# Redesigning a helical minibinder for an SRPBCC domain, change by change

The target is an SRPBCC domain-containing protein from a Vulcanimicrobiota bacterium, and the binder is a small helical protein of 88 residues. Every structure here is a computer model and every outcome is a prediction made by scoring those models; nothing was measured.

Target sequence: MTNLQQPAAVPAIVLRRVYNAPRERVFAAWTNPDIAARFLGPGDTKAADITMDVKTGGAYSITMLSPEMGRLVARGTYLEVKAPERLVMTWSWEEDDPADEHESLLSLDFNERNGGTELVLTHEKLASVESRDRHEHGWTMIVDQLGSVVES

Starting design: GESAFRARFLSALLSVYQSERRRSDLSDKDARRRAADAIFRAARELLEEARRRGGSRSAEDFAASLLWMPDSSLLRFMEKQLAELERQ

The two are predicted to dock like this:
């Protein structure tokens, strides 16, 4: 990383996973609330209520229940929907003070891989290196959980 | 085992939280961001140490659930844990 006089940007999260399932199935898991609820809560956090208007400009909201933390809400807007190969959306957490909310950018690419799918998850524009690192931990668990859902 | 890991993990995070409360008034949003970041940094370091020691899957799941949340949820959780400690 080049060290410039100006502040360095927060590095993106980039995660890659290969699933033994066609792209249509993996894409459907991210775009069907009933399927998404089976993996979008990392560890013992459970997705409880998911709404998705899966089109460019459509809104989504994911309510999760954590045994330790209670109710958590992530929400955003789809910026690009190209089935079965690409989703781009904004991502922000609901905060107690709306002024604390921070909008970031989540991109999912679903690439053909010999009858299976390579998912590339990219999460950028996070608020700090610390925020980036904690989101990476959660996404790592989620993409592992996704395997169990789509490779049944 | 896992109870002991949870207790040590939370104790370390509470220490960081108390330090941040002493440094600034958390009614200020920049202070809240800084406090949340400090707690997350400590949590990541503790999780990495646990992994090096051959930590269990359930210890990692617990730690990861504390990392997947809004800043305000983390800070409310820390306030709750601090209040529980002070009642003892």

In the starting model, the binder lays helices 2, 3 and 4 against the target, with helix 1 adding R6 near the target's E68. The loop between helices 3 and 4 carries W68, which sits among the target's P42, W91, W93, H135, G138, W139 and I142. Next to it, D71 and S72 begin helix 4 beside the target's E95 and D96. Helix 2 brings a row of arginines to an acidic stretch of the target that includes D97, D100, E130 and D133. Each round alters the current lead, and a change is carried forward only if the calculation prefers the result.

Round 1. The first change is P70→Q, in the loop just before helix 4. It is disfavored by the calculation, so the starting design remains the current lead. P70 packs against the target's L72 and W93. Q70 keeps both contacts, and its side chain adds hydrogen bonds to the backbone of V73 and E94. The contact list therefore doesn't explain the loss; one possibility is that a long, flexible side chain costs more to hold in place than its new bonds repay.

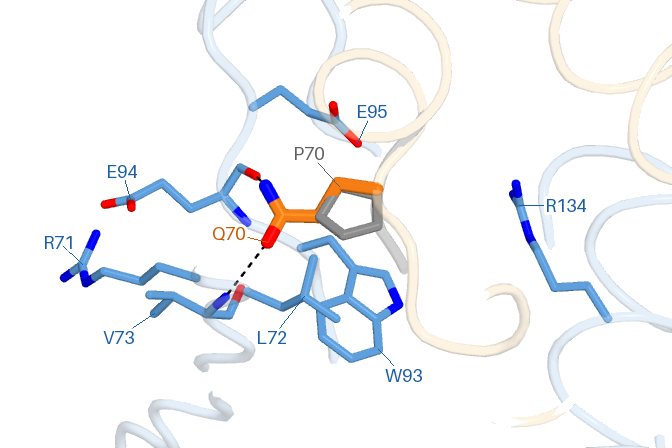
Close-up of P70→Q, with the old side chain in gray, the new one in orange and target residues including L72, W93 and E94 in blue. Here and below, any dashes link polar atoms that lie close in one sampled model; the description keeps to bonds found in a majority of the models.

Round 2. The next change is W68→M, in the same loop. This too is disfavored by the calculation, and the lead stays put. The tryptophan touches seven target residues; the methionine still reaches W93, H135, G138, W139 and I142 but gives up P42 and W91. The neighboring M69 of the binder also loses its contact with the target's L72. A likely reason is that methionine, smaller and not aromatic, fills less of this largely aromatic pocket.

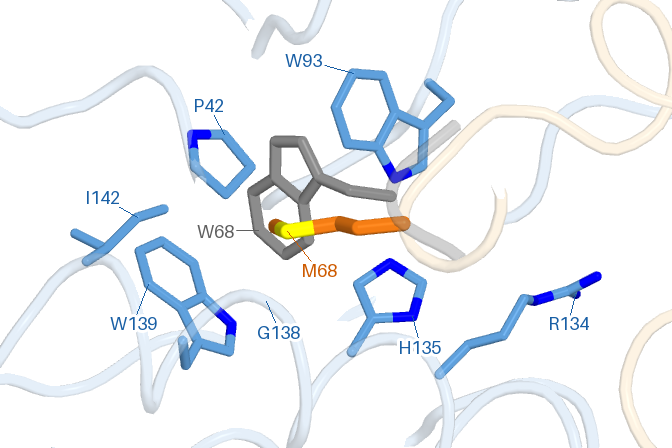
Close-up of W68→M beside target residues P42, W93, H135, G138, W139 and I142.

Round 3. Here the change is R76→K, on helix 4. The calculation disfavors it, and R76 is retained. The arginine forms a salt bridge with the target's D96. The lysine forms one as well, and also packs against the same residue. On paper nothing is lost, so the contacts don't account for the result. Keeping the positive charge is evidently not the whole story in this version of the design.

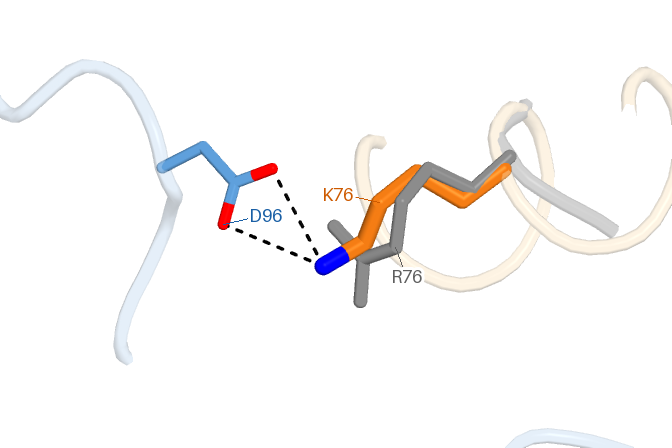
Close-up of R76→K beside target residue D96.

Round 4. The same position is now changed by R76→M. It is strongly disfavored by the calculation, and the lead is again unchanged. Methionine is roughly as long as lysine but carries no charge, and it makes only slight contact with D96, where the arginine had a salt bridge. Elsewhere, the binder's L67 loses its packing on the target's R134, and D71 loses its backbone hydrogen bond to E95. The simplest inference is that an acidic neighbor is poorly served by an uncharged, greasy side chain.

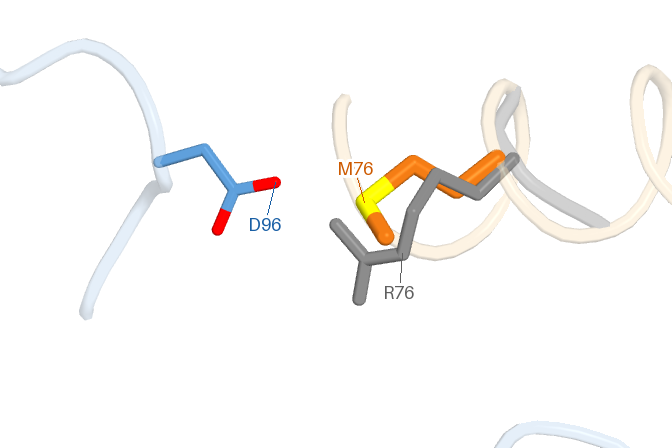
Close-up of R76→M beside target residue D96.

Round 5. Attention moves to helix 2 with F40→Y. The calculation sees no real difference, and the current lead is kept. F40 lies against the target's R134, and Y40 does the same. The two side chains share an aromatic ring and differ by a single hydroxyl group, which finds no new partner in the model. That probably explains why so little changes.

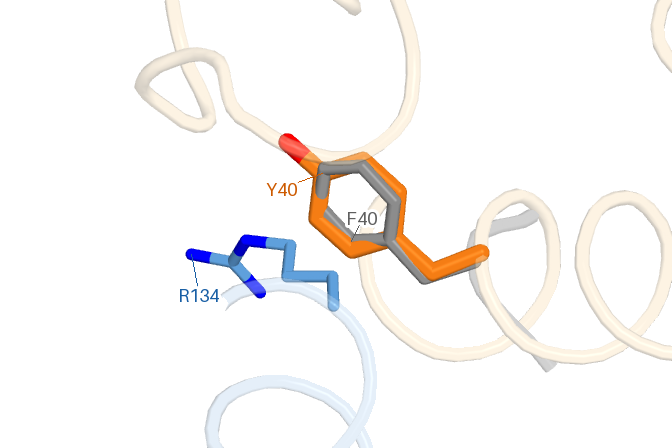
Close-up of F40→Y beside target residue R134.

Round 6. The loop is revisited with P70→N. It is neither favored nor disfavored by the calculation, so P70 stays. Asparagine gives up the contact with the target's L72 but keeps W93, adds packing on E95, and makes a side-chain hydrogen bond to the backbone of E94. These gains and losses may roughly cancel. Asparagine is also shorter than the glutamine of round 1, so it may have less freedom to give up.

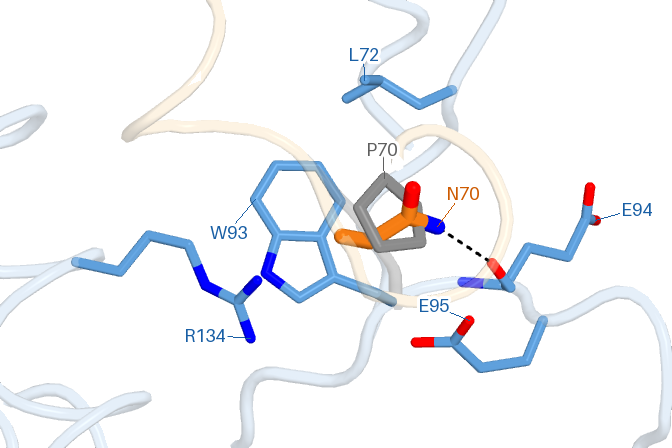
Close-up of P70→N beside target residues including L72, W93, E94 and E95.

Round 7. On helix 2, the change is R32→N. The outcome is about level with the current lead, which is not replaced. R32 makes salt bridges with the target's D97 and D100. The shorter, neutral asparagine loses both but forms a hydrogen bond to D100. That bond may make up for much of the lost charge pairing, and the prediction suggests that a positive charge at this spot is helpful rather than essential.

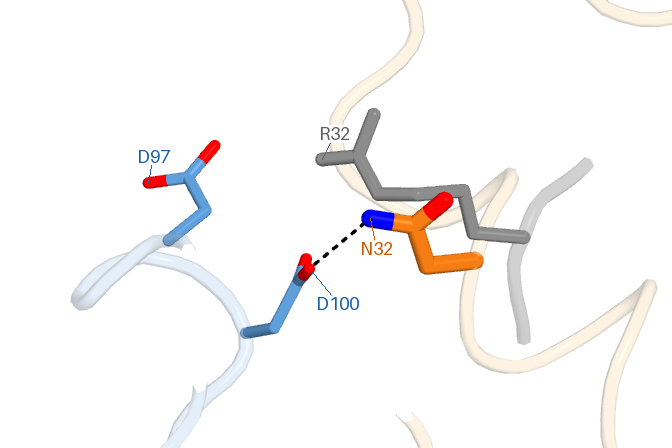
Close-up of R32→N beside target residues D97 and D100.

Round 8. F40 is changed again, this time by F40→I. Once more the calculation calls it about even, and phenylalanine is kept. The isoleucine still packs on the target's R134 and also touches E130. Phenylalanine, tyrosine and isoleucine all come out alike here, so an aromatic ring does not seem to be required; a sizable side chain that can lie against R134 appears to be enough.

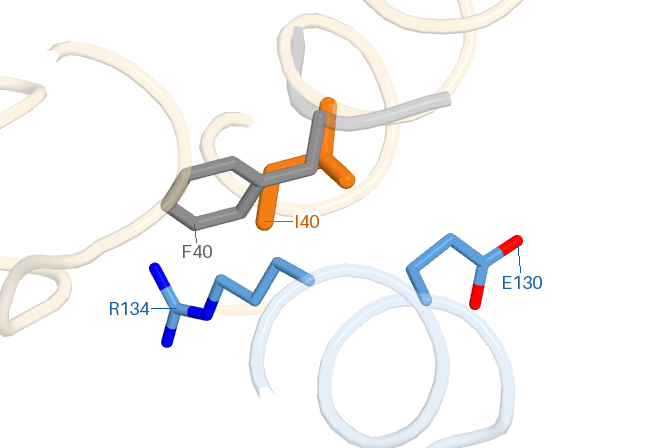
Close-up of F40→I beside target residues E130 and R134.

Round 9. The second change at position 32 is R32→Y. It is disfavored by the calculation, and the arginine remains. The tyrosine makes only marginal contact with the target's D100 and loses both salt bridges. The binder's K29 picks up salt bridges with D97 and D100, yet the overall prediction is still worse. Unlike asparagine, the bulky tyrosine finds no hydrogen bond here, which may be why one neutral replacement is tolerated and the other is not.

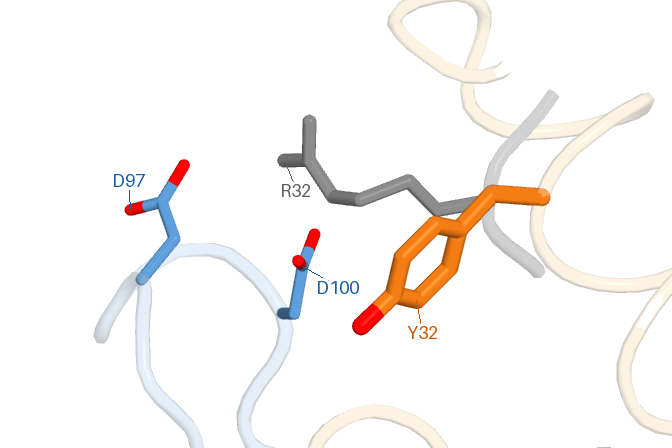
Close-up of R32→Y beside target residues D97 and D100.

Round 10. The change is M69→G, in the loop between W68 and P70. It is strongly favored by the calculation and becomes the current lead. The binder's M69 packed on the target's own M69 and on L72. Glycine has no side chain to do that, but its backbone forms a hydrogen bond to the target's R134. Nearby, P70 gains packing on E95, and L74 on the target's M69. A plausible reading is that a small, flexible residue lets this tight stretch settle better than a bulky one.

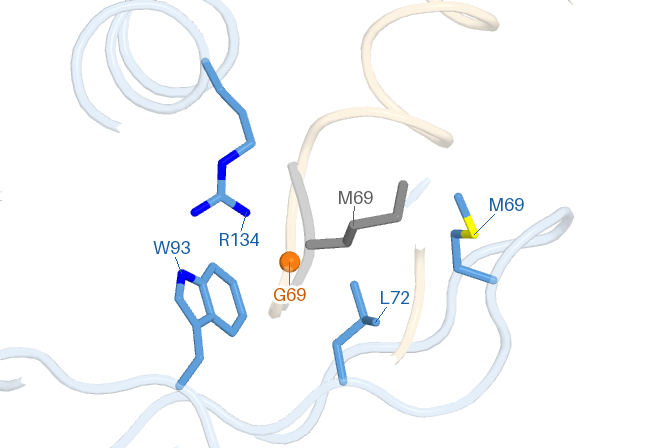
Close-up of M69→G beside target residues M69, L72, W93 and R134.

Round 11. With G69 in place, the change is D61→N, on helix 3. It is favored by the calculation and is carried forward as the new lead. D61 packed on the target's G43, but its negative charge lay close to that of D44. Asparagine is nearly the same size and neutral, and it only grazes G43, D44 and M141. The binder's E60 also gains a hydrogen bond to H137. Since direct contact shrinks, relief from the repulsion between like charges is the likeliest explanation.

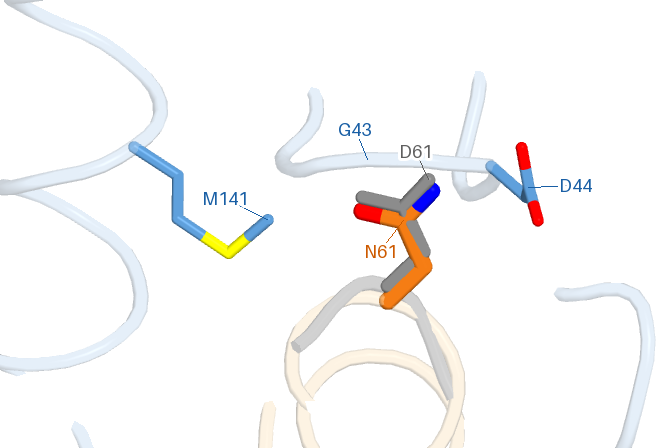
Close-up of D61→N beside target residues G43, D44 and M141.

Round 12. Next comes A36→H, on helix 2. The calculation disfavors it, and the lead with G69 and N61 stands. Neither the alanine nor the histidine has a steady contact with the target. The differences lie elsewhere: E60 loses its hydrogen bond to the target's H137, while R51 gains one to the same residue. That looks like an even trade, so the contacts offer no clear reason for the decline.

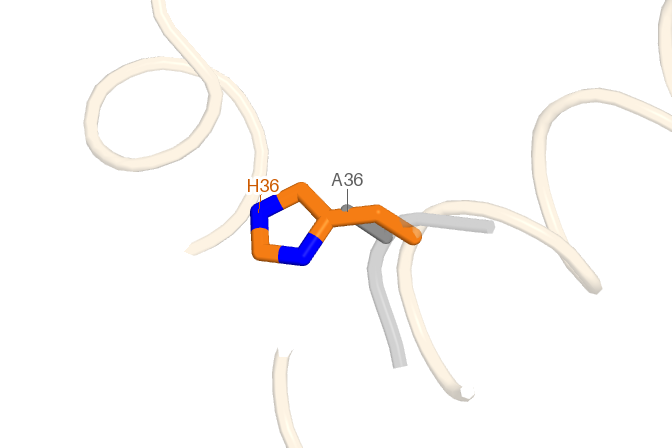
Close-up of A36→H, where no target residue is close enough to be drawn.

Round 13. Also on helix 2, the change is K29→P. It comes out about even, and the lead is kept. K29's side chain hydrogen-bonds to the backbone of the target's A99 and packs on D100; proline hardly meets either. R6 loses its salt bridge with E68 and G69 its backbone hydrogen bond to R134, while F40, N61 and S65 gain packing on D133, G43 and P67. The new contacts may offset the lost ones, though the balance is hard to read.

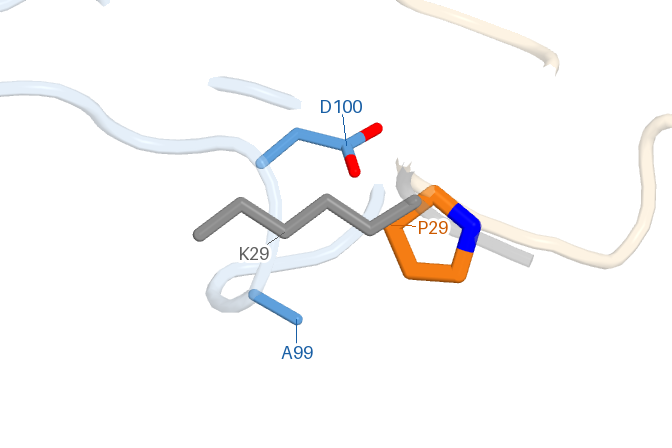
Close-up of K29→P beside target residues A99 and D100.

Round 14. On helix 3, the change is A64→V. It is disfavored by the calculation, so the alanine stays. A64 packs on the target's P42 and M141, and valine keeps both while adding H137. Around it, however, E60 loses its hydrogen bond to H137, S65 loses its backbone hydrogen bond to S66, and R33 loses its packing on A127. The larger side chain may crowd a close-fitting spot and push its neighbors out of place.

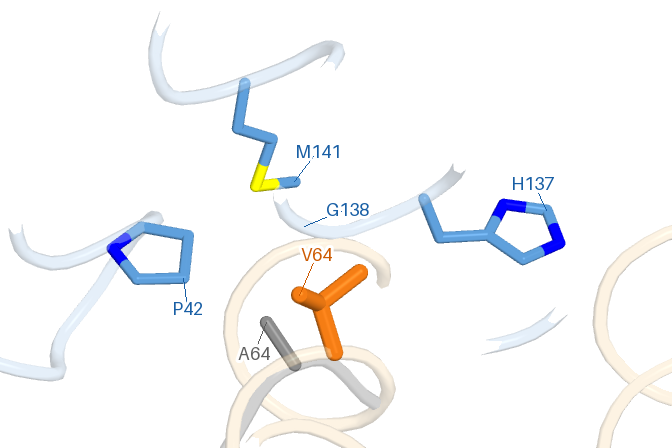
Close-up of A64→V beside target residues P42, H137, G138 and M141.

Round 15. On helix 4, the change is L74→F. This is disfavored by the calculation, and the leucine is retained. L74 only brushes the target's M69, whereas phenylalanine packs on it properly. Meanwhile F40 loses its packing on E130, and the hydrogen bond to H137 passes from E60 to R51. Added bulk does buy a contact, but perhaps at the expense of the surrounding fit.

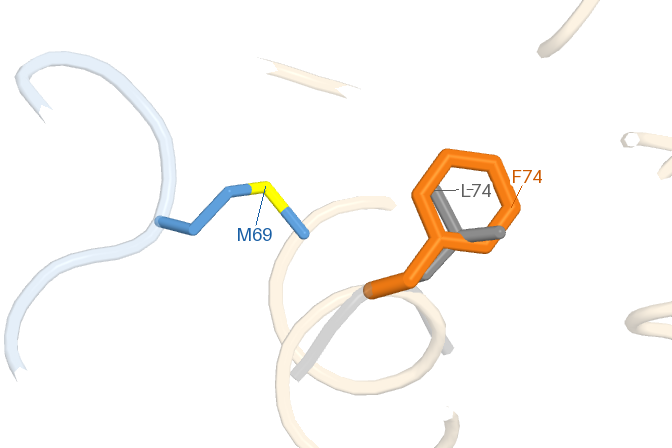
Close-up of L74→F beside target residue M69.

Round 16. The change is A12→S, on helix 1. The calculation finds little to choose between the two, and the lead does not move. Neither residue has a steady contact with the target. R6 loses its salt bridge with E68 and R33 its packing on A127, but the overall prediction barely registers this. A small side chain replacing another small one, away from the interface, would be expected to matter little.

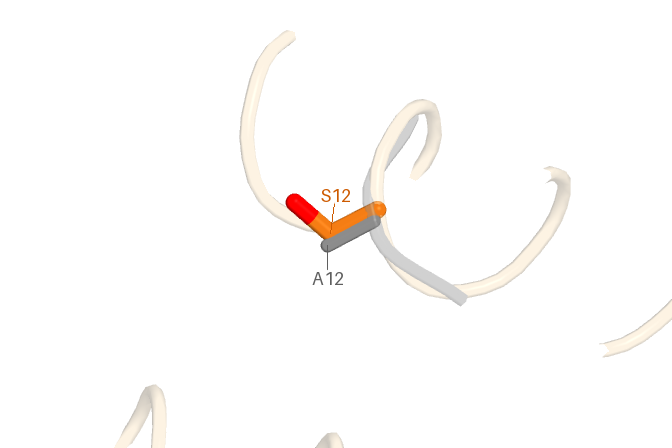
Close-up of A12→S, where no target residue is close enough to be drawn.

Round 17. R76→K returns, now on the lead that carries G69 and N61. This time it is about level, and the arginine is kept. As before, lysine holds the salt bridge with the target's D96 and packs on it. S65 gains packing on P67, while R33 loses A127. The same swap was disfavored in the starting design, so its cost seems to depend on the surroundings, for reasons the contacts don't reveal.

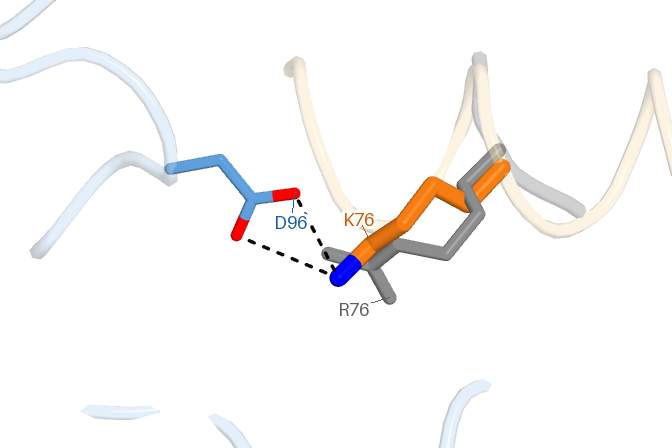
Close-up of R76→K in the later lead, beside target residue D96.

The best design overall is therefore the starting sequence with M69→G and D61→N, and the calculation strongly favors it over the start.

Final design: GESAFRARFLSALLSVYQSERRRSDLSDKDARRRAADAIFRAARELLEEARRRGGSRSAENFAASLLWGPDSSLLRFMEKQLAELERQ

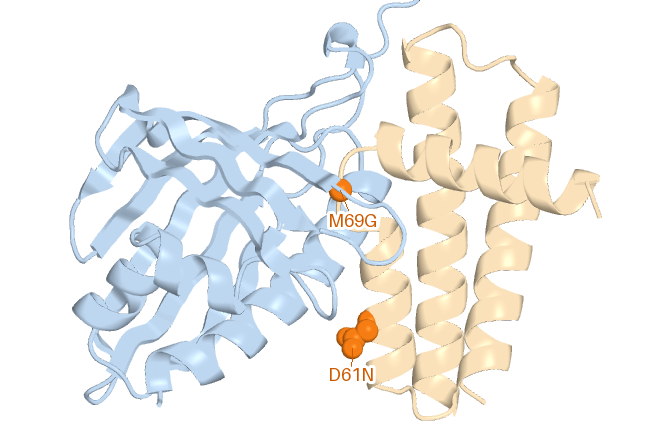
The whole final complex, with the target in pale blue, the binder in pale orange and the side chains that differ from the start as orange spheres.

What does this target want from a binder? The predictions favor a large aromatic side chain at position 68, where tryptophan fills the pocket around W93 and W139 and methionine does worse. Right after it they favor glycine over methionine at 69. At 70, proline or asparagine serves, but glutamine does not.

Position 76 needs a positive charge to face D96: arginine is the safer choice, lysine ranges from worse to equal depending on the background, and methionine is far worse. At 32, arginine and asparagine are predicted to be equivalent, so a side chain that can pair or hydrogen-bond with D100 seems sufficient, while tyrosine is best avoided. Position 40 accepts phenylalanine, tyrosine or isoleucine against R134.

On helix 3, the predictions favor a neutral residue at 61, near the acidic D44, and a small one at 64. On helix 4, leucine is preferred to phenylalanine at 74. D71, S72, R41 and R44 also make polar or charged contacts in the final model, but they were never varied, so their importance is inferred from contacts alone. The broad cautions are to avoid negative charge beside the target's acidic residues, and not to assume that a bulkier side chain or an extra contact means a better predicted binder.